# Maturing a nanobody against a GreA/GreB N-terminal domain, one design at a time

## The sequences and the site

The target is a transcription elongation factor GreA/GreB N-terminal domain-containing protein from the Microgenomates group.

Target sequence: MNKNVKQEKLKLWKKQQAELEEQLSLAMVKKGEAAQEGDLRENAKYQDAAEQADLLSARLNNIQKMIKELEQNG

The starting binder is a nanobody, numbered sequentially along the chain shown.

Starting nanobody: QVQLVESGGGLVQAGGSLRLSCAASGYTADIRIMGWFRQAPGKEREGVAAMLLLRDIPLYADSVKGRFTISRDKGKNTVYLQMDSLKPEDTATYYCAALTLDPNSEYEMHWGQGTQVTVSS

Here is the predicted structure of the unmutated complex.
């Protein structure tokens, strides 16, 4: 793999990783707030945040796998 | 392995204050987020406050905004939760949590043993 292409991919993945960490921390705090406000089925915002937290965790682990493989093969 | 130890819990009257501390040790992993969660009997564990350690950005649940403050000591692996204007509904076991990233493994969430906070009316 070309050294410049590898560095650009690594930079992109690390940027996305940082963004997802921010989104996950926000989703964790939002999930708790929605649960305190009562009926969860009536709060579409809560359901989206909880689903988003699960999705973000999976994406974080996928991104970490890509970073790890790229660093080990370089 | 990262180990988290909470301290500072106790019994306080409504309107009072407590300061919780969480010391992290066993630092072979990169700590990305530290935060505080709480669980009252019969309820689900909920997030109270979190901090993105690289940028020192605090985040709060709406129920504690203006009353609770998360902070850290950069020279130590210690995070604090200052709890002011406490209410009986803040009564819970408070857990410190850390999201770590090990270069040889995946993201992992670590939890402390918890410290009891009881707010009497």
């Amino acid at each position: 793999m070309n050294k410049n292409v590898k560095q650009e991919k690594l930079k992109l993945w690390k940027k996305q990783q940082a963004e997802l960490e921010e989104q996950l921390s926000l989703a964790m705090v939002k999930k708790g707030e929605a649960a305190q406000e009562g009926d969860l089925r009536e709060n579409a915002k809560y359901q989206d945040a909880a689903e988003q937290a699960d999705l973000l965790s999976a994406r974080l682990n996928n991104i970490q796998k890509m970073i790890k493989e790229l660093e080990q093969n370089g | 392995q990262v180990q988290l130890v909470e301290s500072g819990g106790g019994l306080v009257q409504a309107g009072g204050s407590l300061r919780l501390s969480c010391a992290a040790s066993g630092y072979t992993a990169d700590i990305r987020i530290m935060g505080w969660f709480r669980q009252a009997p019969g309820k689900e564990r909920e997030g109270v406050a979190a901090m993105l350690l690289l940028r020192d950005i605090p985040l709060y649940a709406d129920s504690v905004k203006g009353r609770f403050t998360i902070s850290r000591d950069k020279g130590k692996n210690t995070v604090y939760l200052q709890m002011d204007s406490l209410k009986p509904e803040d009564t819970a076991t408070y857990y410190c949590a850390a999201l770590t990233l090990d270069p040889n493994s995946e993201y992992e969430m670590h939890w402390g043993q918890g410290t009891q906070v009881t707010v009497s009316s």

Nothing here is measured in a laboratory: the structures are computed, and each effect is called by how a structure prediction model rates the interface.

The site lies mainly on two helical stretches of the target, Gln17 to Val29 and Ala53 to Lys68. In the starting model, the binder's Arg32 (CDR1) forms a salt bridge with target Glu21, and its Arg55 (CDR2) forms one with Glu22. Binder Leu52 sits against both glutamates, while Ile33, Leu59 and framework Phe37 cover Ser25, Leu26 and Met28. In CDR3, Tyr107 hydrogen-bonds to Gln17 and Glu21, lies against Leu60, and bonds to Asn61 through its backbone. Leu101 covers Gln64, and Glu106 rests on Asn61.

Each design below is compared with the working design, the best so far. Try guessing each result from the replacements alone.

## 1. p.Leu52Ile/p.Ile57Lys/p.Ser105Gly

Two replacements fall in CDR2 and one in CDR3. The design ranks worse, so the working design stays the starting nanobody. Ile52 keeps target Glu22 but trades Glu21 for Ser25. Lys57 gains a salt bridge with Glu22, where isoleucine made only slight contact. Gly105 touches Asn61 and Gln64 lightly. The new salt bridge suits an acidic patch, so these contacts do not explain the drop.

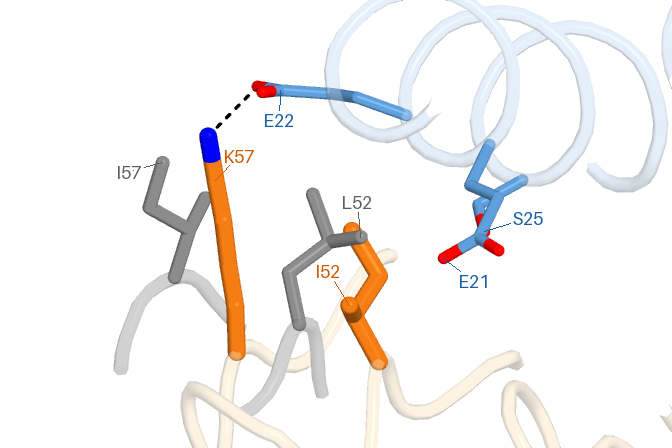
Leu52Ile and Ile57Lys on the binder, old side chains gray and new ones orange, beside target Glu21, Glu22 and Ser25 in blue. These views use one predicted model apiece and draw its polar contacts as dashes; some don't hold up in repeat predictions, and the text doesn't count them.

## 2. p.Leu52Ile/p.Pro58Thr/p.Leu99Tyr

This design changes CDR2 twice and CDR3 once. It ranks about level with the working design, which is kept. Ile52 again shifts from target Glu21 towards Ser25, and position 58 has no lasting contact before or after. Tyr99 settles more firmly against Leu24 than leucine did and hydrogen-bonds to Ser57. Tyrosine can offer both a ring and a hydroxyl, which probably accounts for these two contacts, though they bring no overall gain.

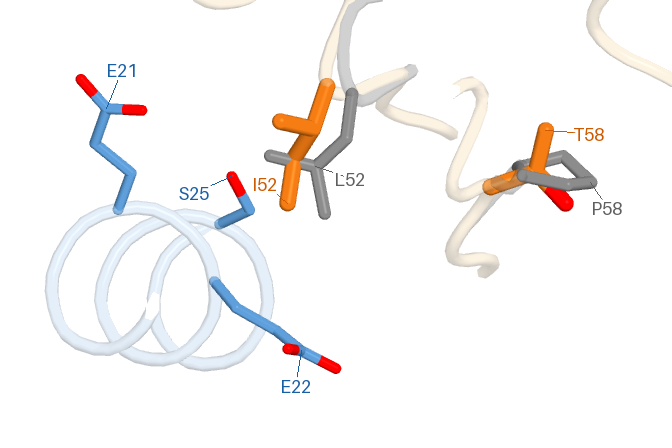
Leu52Ile and Pro58Thr on the binder, with target Glu21, Glu22 and Ser25.

## 3. p.Leu52Ile/p.Leu59Val/p.Ser105Gly

Here CDR2 loses two leucines and CDR3 a serine. The ranking hardly moves, and nothing is carried forward. Ile52 keeps target Glu22 but lets go of Glu21. Val59 still covers Ser25 and Leu26 and also reaches Val29; being smaller but just as greasy, valine is presumably an acceptable substitute here. Gly105 makes only passing contact with Asn61 and Gln64.

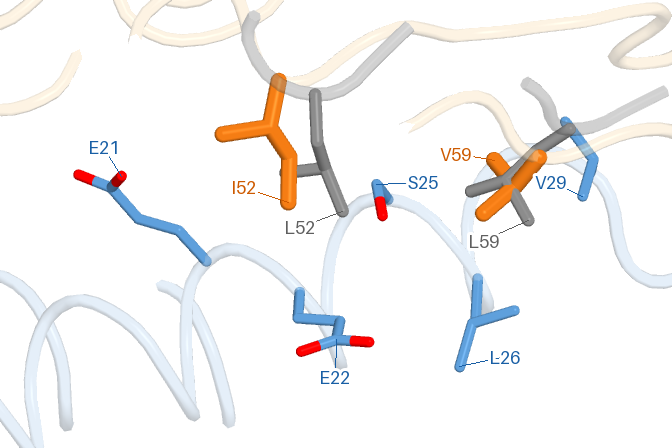
Leu59Val and Leu52Ile on the binder, with target Glu21, Glu22, Ser25, Leu26 and Val29.

## 4. p.Arg32Trp/p.Leu52Gln/p.Leu99Ile

One replacement lands in each CDR. The design ranks far worse and is dropped. The model no longer places the binder reliably, so there are no new contacts to read. What is at stake is clear from the working design: Arg32 pairs with target Glu21, Leu52 covers Glu21 and Glu22, and Leu99 brushes Leu24. Tryptophan carries no positive charge for Glu21, a likely contributor, but the three effects cannot be separated.

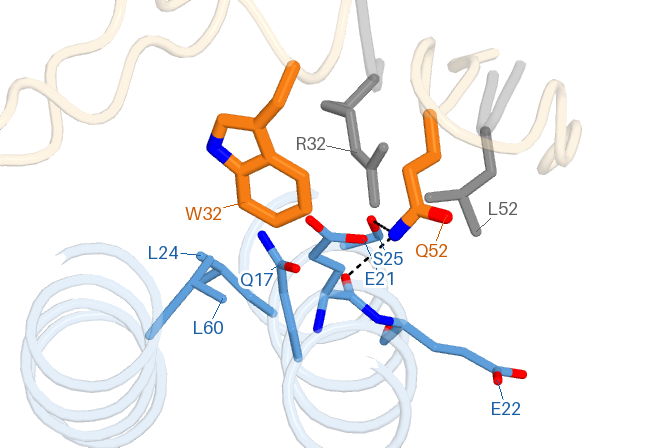
Arg32Trp and Leu52Gln on the binder, with target Gln17, Glu21, Glu22, Leu24, Ser25 and Leu60.

## 5. p.Ile33Leu/p.Leu101Val/p.Tyr107Phe

These replacements look gentle: one in CDR1, two in CDR3. Even so, the design ranks far lower, and the working design stands. No dependable pose comes back. Before the change, Ile33 lies against target Glu21 and Ser25, Leu101 against Gln64, and Tyr107 bonds to Gln17 and Glu21. Phenylalanine lacks the hydroxyl needed for that side-chain bonding, which may be part of the loss.

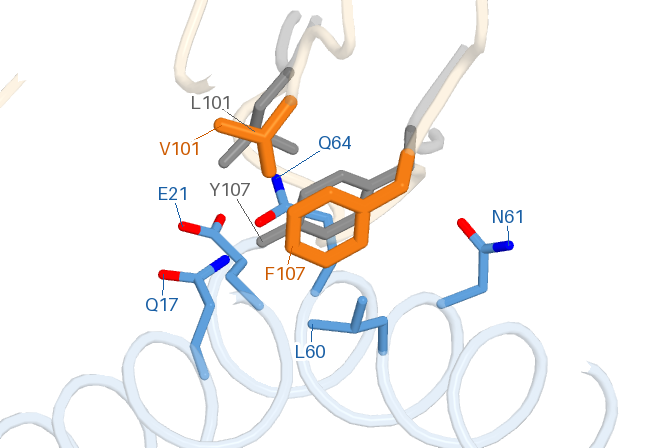
Tyr107Phe and Leu101Val, laid onto the earlier design's pose, with target Gln17, Glu21, Leu60, Asn61 and Gln64.

## 6. p.Ala50Glu/p.Leu101Phe/p.Asn104Ser

CDR2 gains an acid, while CDR3 changes at two positions. The result ranks far worse, so none of the three is kept. The predicted complex becomes too uncertain to interpret. Ala50 had only grazed target Val29, Leu101 had covered Gln64, and Asn104 had lightly touched Lys68. Glutamate is much bulkier than alanine, and position 50 may have little room for it.

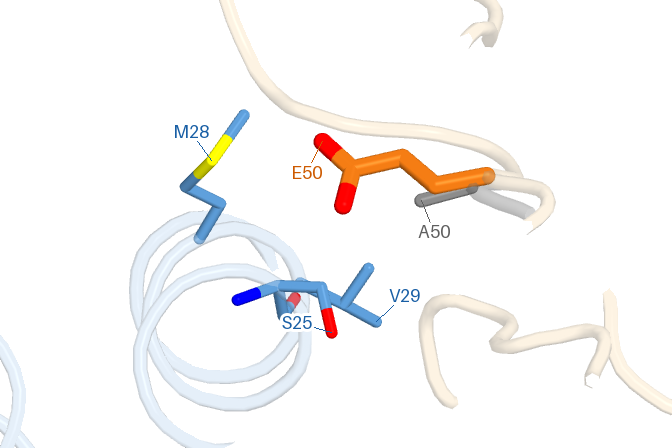
Ala50Glu, laid onto the earlier design's pose, with target Ser25, Met28 and Val29.

## 7. p.Arg32Ala/p.Ile33Pro/p.Leu101Trp

Two neighbours in CDR1 change together with one CDR3 residue. This design also ranks far lower, leaving the working design untouched. Its binding pose cannot be trusted. Alanine at 32 cannot form the salt bridge that arginine makes with target Glu21, a plausible part of the cost. The contacts of Ile33 with Glu21 and Ser25, and of Leu101 with Gln64, are put at risk at the same time.

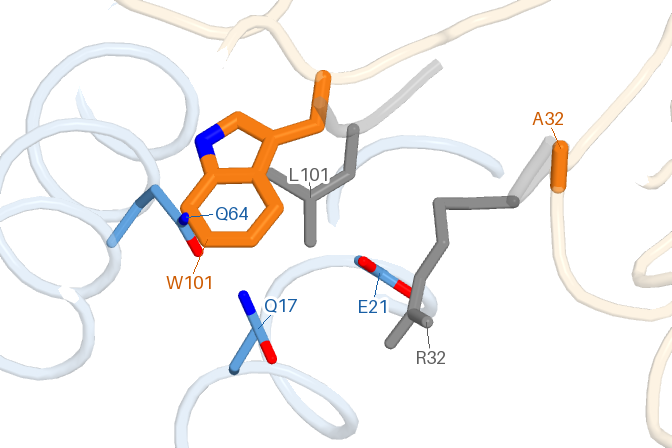
Leu101Trp and Arg32Ala, laid onto the earlier design's pose, with target Gln17, Glu21 and Gln64.

## 8. p.Arg32Met/p.Leu52Phe/p.Pro103Leu

Every incoming side chain is hydrophobic, one per CDR. The design ranks far worse, and the working design remains in place. Again the model settles on no clear arrangement. Methionine has length but no charge, so it cannot replace Arg32's salt bridge with target Glu21; that probably hurts. Leu52's cover over Glu21 and Glu22 is also disturbed, whereas Pro103 had made only slight contact with Gln64 and Lys68.

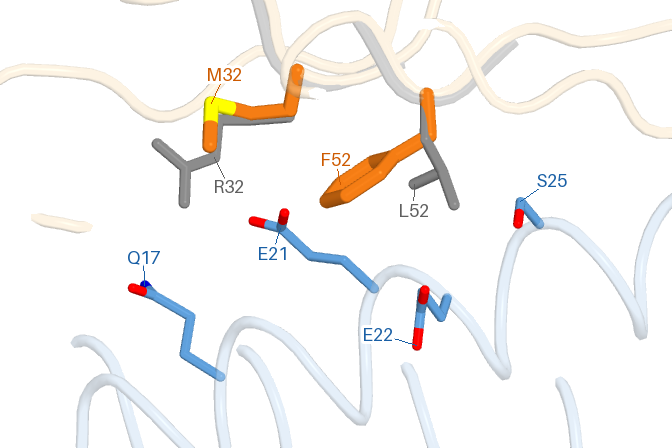
Leu52Phe and Arg32Met, laid onto the earlier design's pose, with target Gln17, Glu21, Glu22 and Ser25.

## 9. p.Ala50Leu/p.Leu52Lys/p.Tyr107Leu

CDR2 changes twice and CDR3 once. The ranking falls a long way, and the replacements are discarded. No firm pose survives. Leu107 has no polar group to hydrogen-bond with target Gln17 and Glu21 as tyrosine does, which likely contributes. Lys52 brings a positive charge near Glu21 and Glu22, yet any benefit from it does not rescue the combination.

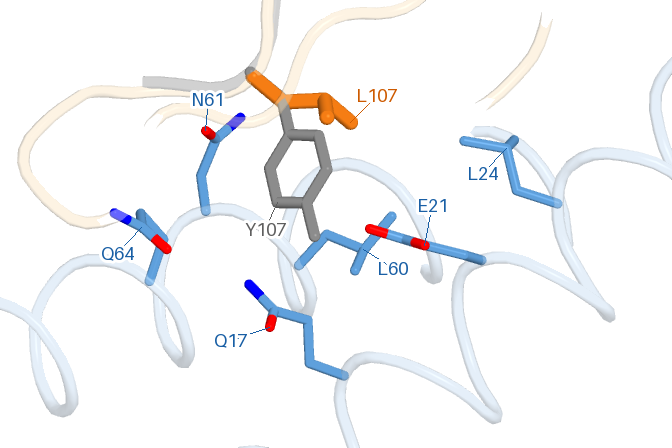
Tyr107Leu, laid onto the earlier design's pose, with target Gln17, Glu21, Leu24, Leu60, Asn61 and Gln64.

## 10. p.Arg32Asn/p.Ile57Tyr/p.Pro103Gln

Each CDR receives one polar replacement. This one ranks far worse, and the working design is unchanged. The predicted placement is lost. Asparagine is polar but neutral, so the charge pairing of Arg32 with target Glu21 goes, a probable factor. Ile57 and Pro103 had made only light contacts, the first with Glu22 and the second with Gln64 and Lys68.

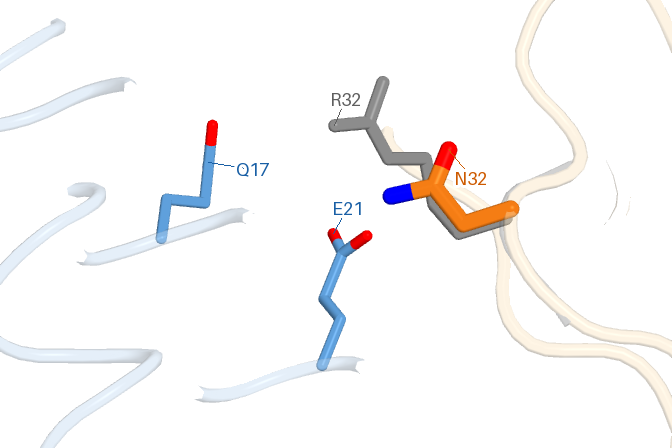
Arg32Asn, laid onto the earlier design's pose, with target Gln17 and Glu21.

## 11. p.Ser105Tyr/p.Tyr107Ser

Within CDR3, a tyrosine appears at 105 as another disappears from 107. The design ranks about the same and is not adopted. The binder now sits differently on the target. Tyr105 lies against Ser57, Ala58 and Asn61 and hydrogen-bonds to Asn61; Ser107 bonds to Lys31 and Asp54 through both backbone and side chain. The level ranking thus reflects another pose, not a serine doing Tyr107's original job.

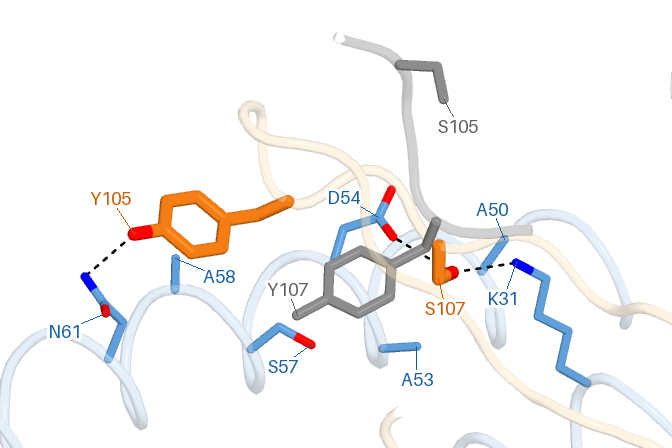
Tyr107Ser and Ser105Tyr, with the old binder laid onto the new pose, beside target Lys31, Ala50, Ala53, Asp54, Ser57, Ala58 and Asn61.

## 12. p.Leu101Lys/p.Pro103Thr

Both replacements are in CDR3. The outcome is no real change in rank, so the working design carries on as before. Lys101 gives up target Gln64 and hydrogen-bonds to Gln17 instead, while Thr103 loses proline's faint contacts. Elsewhere, binder Met109 reaches Ala53 but Leu52 loses Glu21. These gains and losses may roughly cancel.

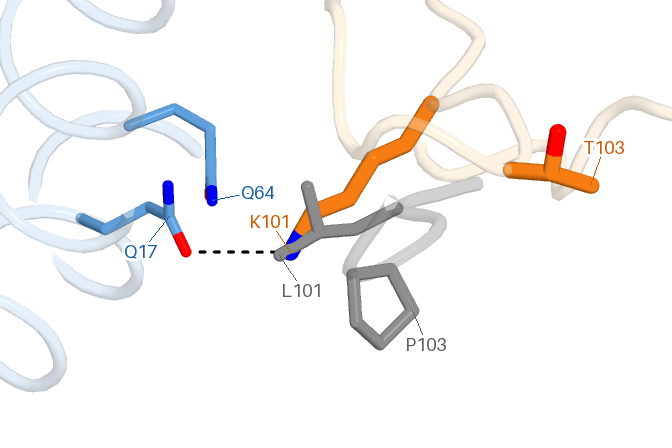
Leu101Lys and Pro103Thr on the binder, with target Gln17 and Gln64.

## 13. p.Leu54Ser/p.Glu106Lys

One replacement is in CDR2 and the other, a charge reversal, in CDR3. The design ranks better and becomes the working design, carrying Ser54 and Lys106 forward. Position 54 has no lasting target contact either way, and Lys106 touches Asn61 more lightly than glutamate did. The contacts therefore do not explain the gain, and neither replacement can claim it alone.

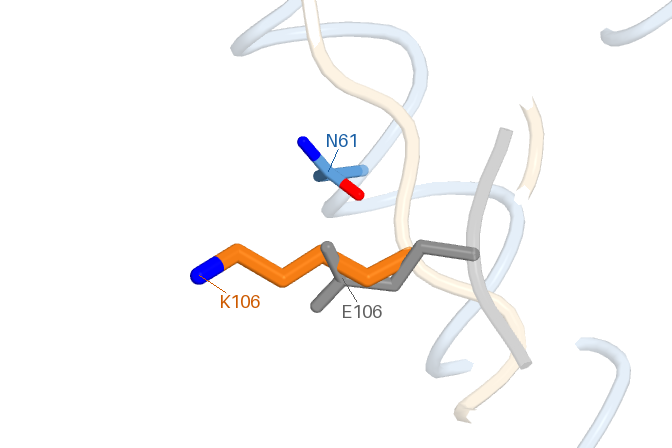
Glu106Lys on the binder, with target Asn61.

## 14. p.Ser105Phe/p.Tyr107Asp

CDR3 gains a bulky ring at 105 and an acid at 107. The design ranks far lower than the new working design, which is retained. The pose dissolves into uncertainty. In the working design, Ser105 rests on target Gln64, and Tyr107 bonds to Gln17 and Glu21 while touching Leu60, Asn61 and Gln64. Aspartate would put a negative charge close to Glu21, a likely source of repulsion.

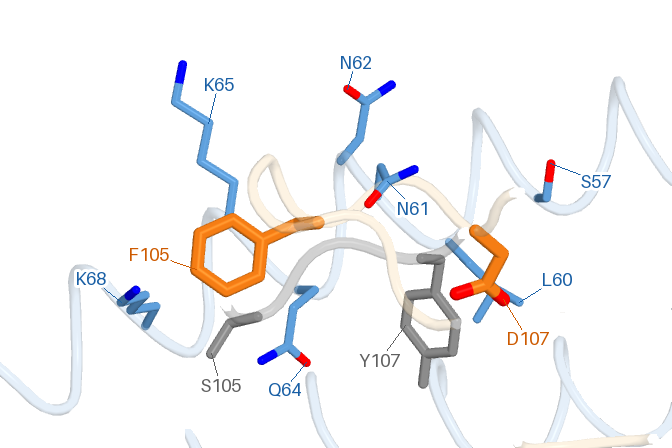
Tyr107Asp and Ser105Phe, laid onto the earlier design's pose, with target Ser57, Leu60, Asn61, Asn62, Gln64, Lys65 and Lys68.

## 15. p.Leu52Ile/p.Leu99Tyr/p.Ser105Gly

All three replacements have appeared before, but not together. The design ranks far worse, and the working design keeps its place. Ile52 trades target Glu21 for Ser25, Gly105 loosens its hold on Gln64, and binder Ala50 loses Met28. Tyr99 stays on Leu24 and adds a hydrogen bond to Ser57. The lost contacts point the right way, but they seem too modest to explain so large a fall.

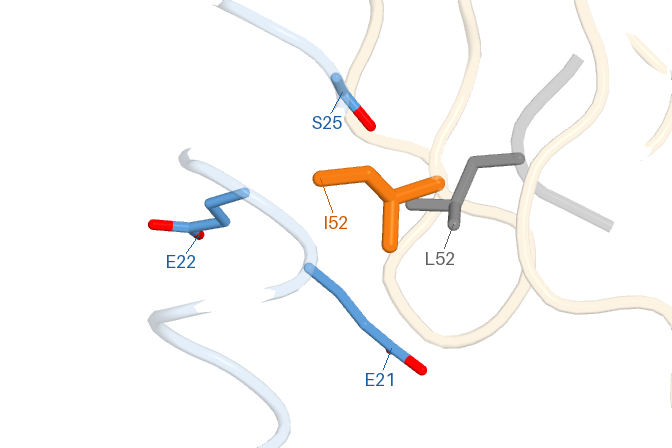
Leu52Ile on the binder, with target Glu21, Glu22 and Ser25.

## 16. p.Ser105Gly/p.Lys106Arg/p.Tyr107Pro

Three consecutive CDR3 residues change. The design ranks far worse, and nothing passes into the working design. The model cannot dock it with any assurance. Proline has neither tyrosine's ring nor its hydroxyl, so the side-chain bonds to target Gln17 and Glu21 cannot form, probably a serious loss. Lys106Arg keeps the positive charge, but its own effect stays hidden.

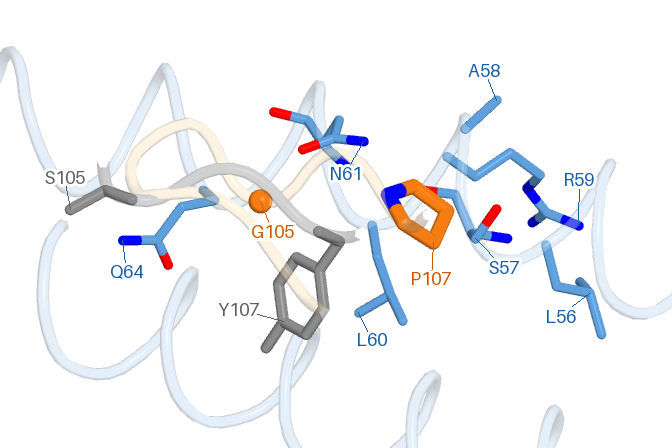
Tyr107Pro and Ser105Gly, laid onto the earlier design's pose, with target Leu56, Ser57, Ala58, Arg59, Leu60, Asn61 and Gln64.

## 17. p.Leu99Tyr/p.Ser105Gly/p.Met109Leu

Again CDR3 takes all three replacements. This design ranks better and is the new working design, now with Tyr99, Gly105 and Leu109. Tyr99 covers target Met28 as well as Leu24, perhaps because its ring is larger than leucine's side chain. Gly105 and Leu109 hold less than their predecessors, and Tyr107 loses its side-chain contact with Asn61. Tyr99 and Gly105 also featured in design 15, so their value depends on the company they keep.

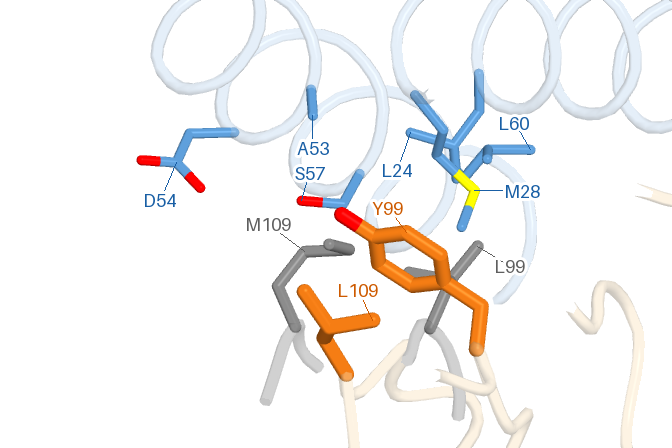
Leu99Tyr and Met109Leu on the binder, with target Leu24, Met28, Ala53, Asp54, Ser57 and Leu60.

## 18. p.Asp30Gly/p.Ile57Lys/p.Asp102Glu

One replacement falls in each CDR. The design ranks better, and Gly30, Lys57 and Glu102 join the working design. Lys57 lies against target Glu22 and forms a salt bridge with it; opposite charges make this a reasonable source of the gain, though design 1 had the same bridge and ranked worse. Positions 30 and 102 touch nothing steadily. Lys106 now rests on Asn61, while Tyr107 leaves Gln64.

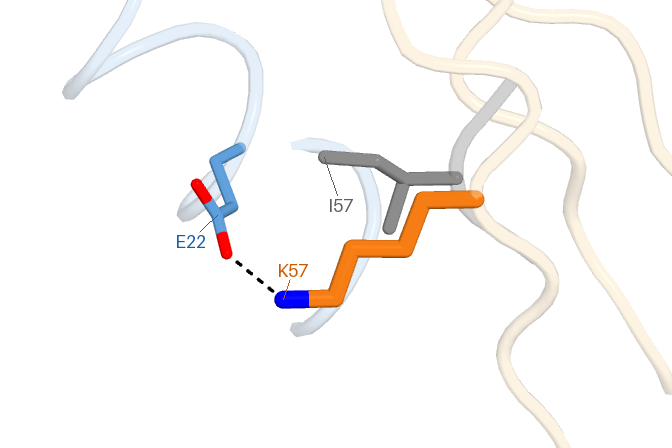
Ile57Lys on the binder, with target Glu22.

## 19. p.Tyr99Arg/p.Leu101Pro

Both replacements are in CDR3. The design ranks far worse, so the working design is kept. Arg99 still covers target Leu24 and Met28, and Pro101 still meets Gln64. Around them, though, Ile33 loses Ser25, Lys106 loses Asn61, and Tyr107 exchanges its backbone bond to Asn61 for one to the backbone of Ser57. A charged arginine is probably a poorer match than tyrosine for greasy Leu24 and Met28.

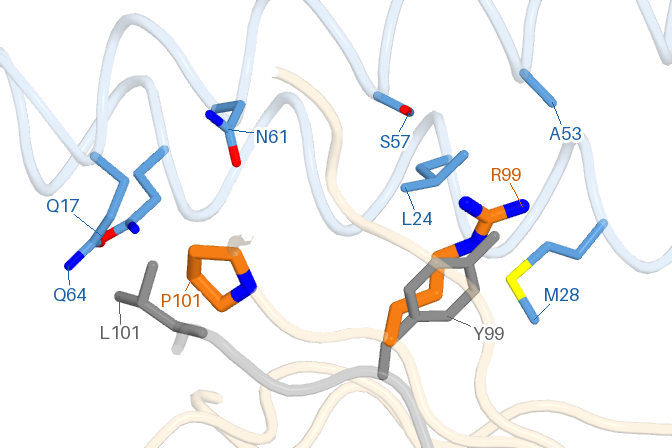
Tyr99Arg and Leu101Pro on the binder, with target Gln17, Leu24, Met28, Ala53, Ser57, Asn61 and Gln64.

## The best design

The best overall is design 18, which ranks far better than the starting nanobody, with a predicted interface of moderate confidence. It carries p.Asp30Gly/p.Leu54Ser/p.Ile57Lys/p.Leu99Tyr/p.Asp102Glu/p.Ser105Gly/p.Glu106Lys/p.Met109Leu.

Final nanobody: QVQLVESGGGLVQAGGSLRLSCAASGYTAGIRIMGWFRQAPGKEREGVAAMLLSRDKPLYADSVKGRFTISRDKGKNTVYLQMDSLKPEDTATYYCAAYTLEPNGKYELHWGQGTQVTVSS

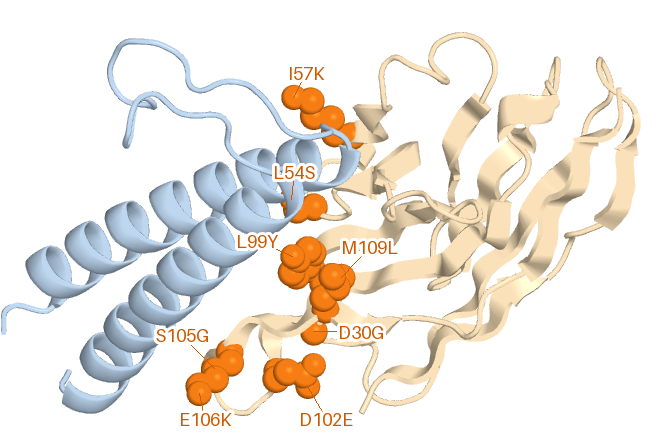
The whole final complex, target pale blue and binder pale orange, with side chains that differ from the start as orange spheres.

## What this target wants from a binder

The predictions favor positive charge facing target Glu21 and Glu22. Arg32 is the position to protect: tryptophan, alanine, methionine and asparagine all appear in designs that rank far worse, though always with other replacements. Arg55 pairs with Glu22 and was never varied. Lys57 adds a second partner for Glu22, but it appears in one better design and one worse, so its benefit is conditional.

Tyr107 is the anchor of CDR3, reaching Gln17, Glu21, Leu60 and Asn61. Phenylalanine, leucine, aspartate and proline all accompany large drops, and serine holds level only in a different pose. Keep both the ring and the hydroxyl.

Hydrophobic side chains suit the area around Leu24, Ser25, Leu26 and Met28. Ile33 and Leu59 serve there, with valine apparently tolerated at 59. Tyr99 looks promising, though it too depends on its partners. Leu52 is best left alone: isoleucine never appears in a better design, and glutamine, phenylalanine and lysine come only with large drops. Leu101 is also the safer choice over Gln64, since only lysine, paired with Thr103, held level.

Avoid bulk at Ala50, where glutamate and leucine both sit in failed combinations. Lys106 belongs to the best design, but its separate contribution, like that of Gly105, remains unproven.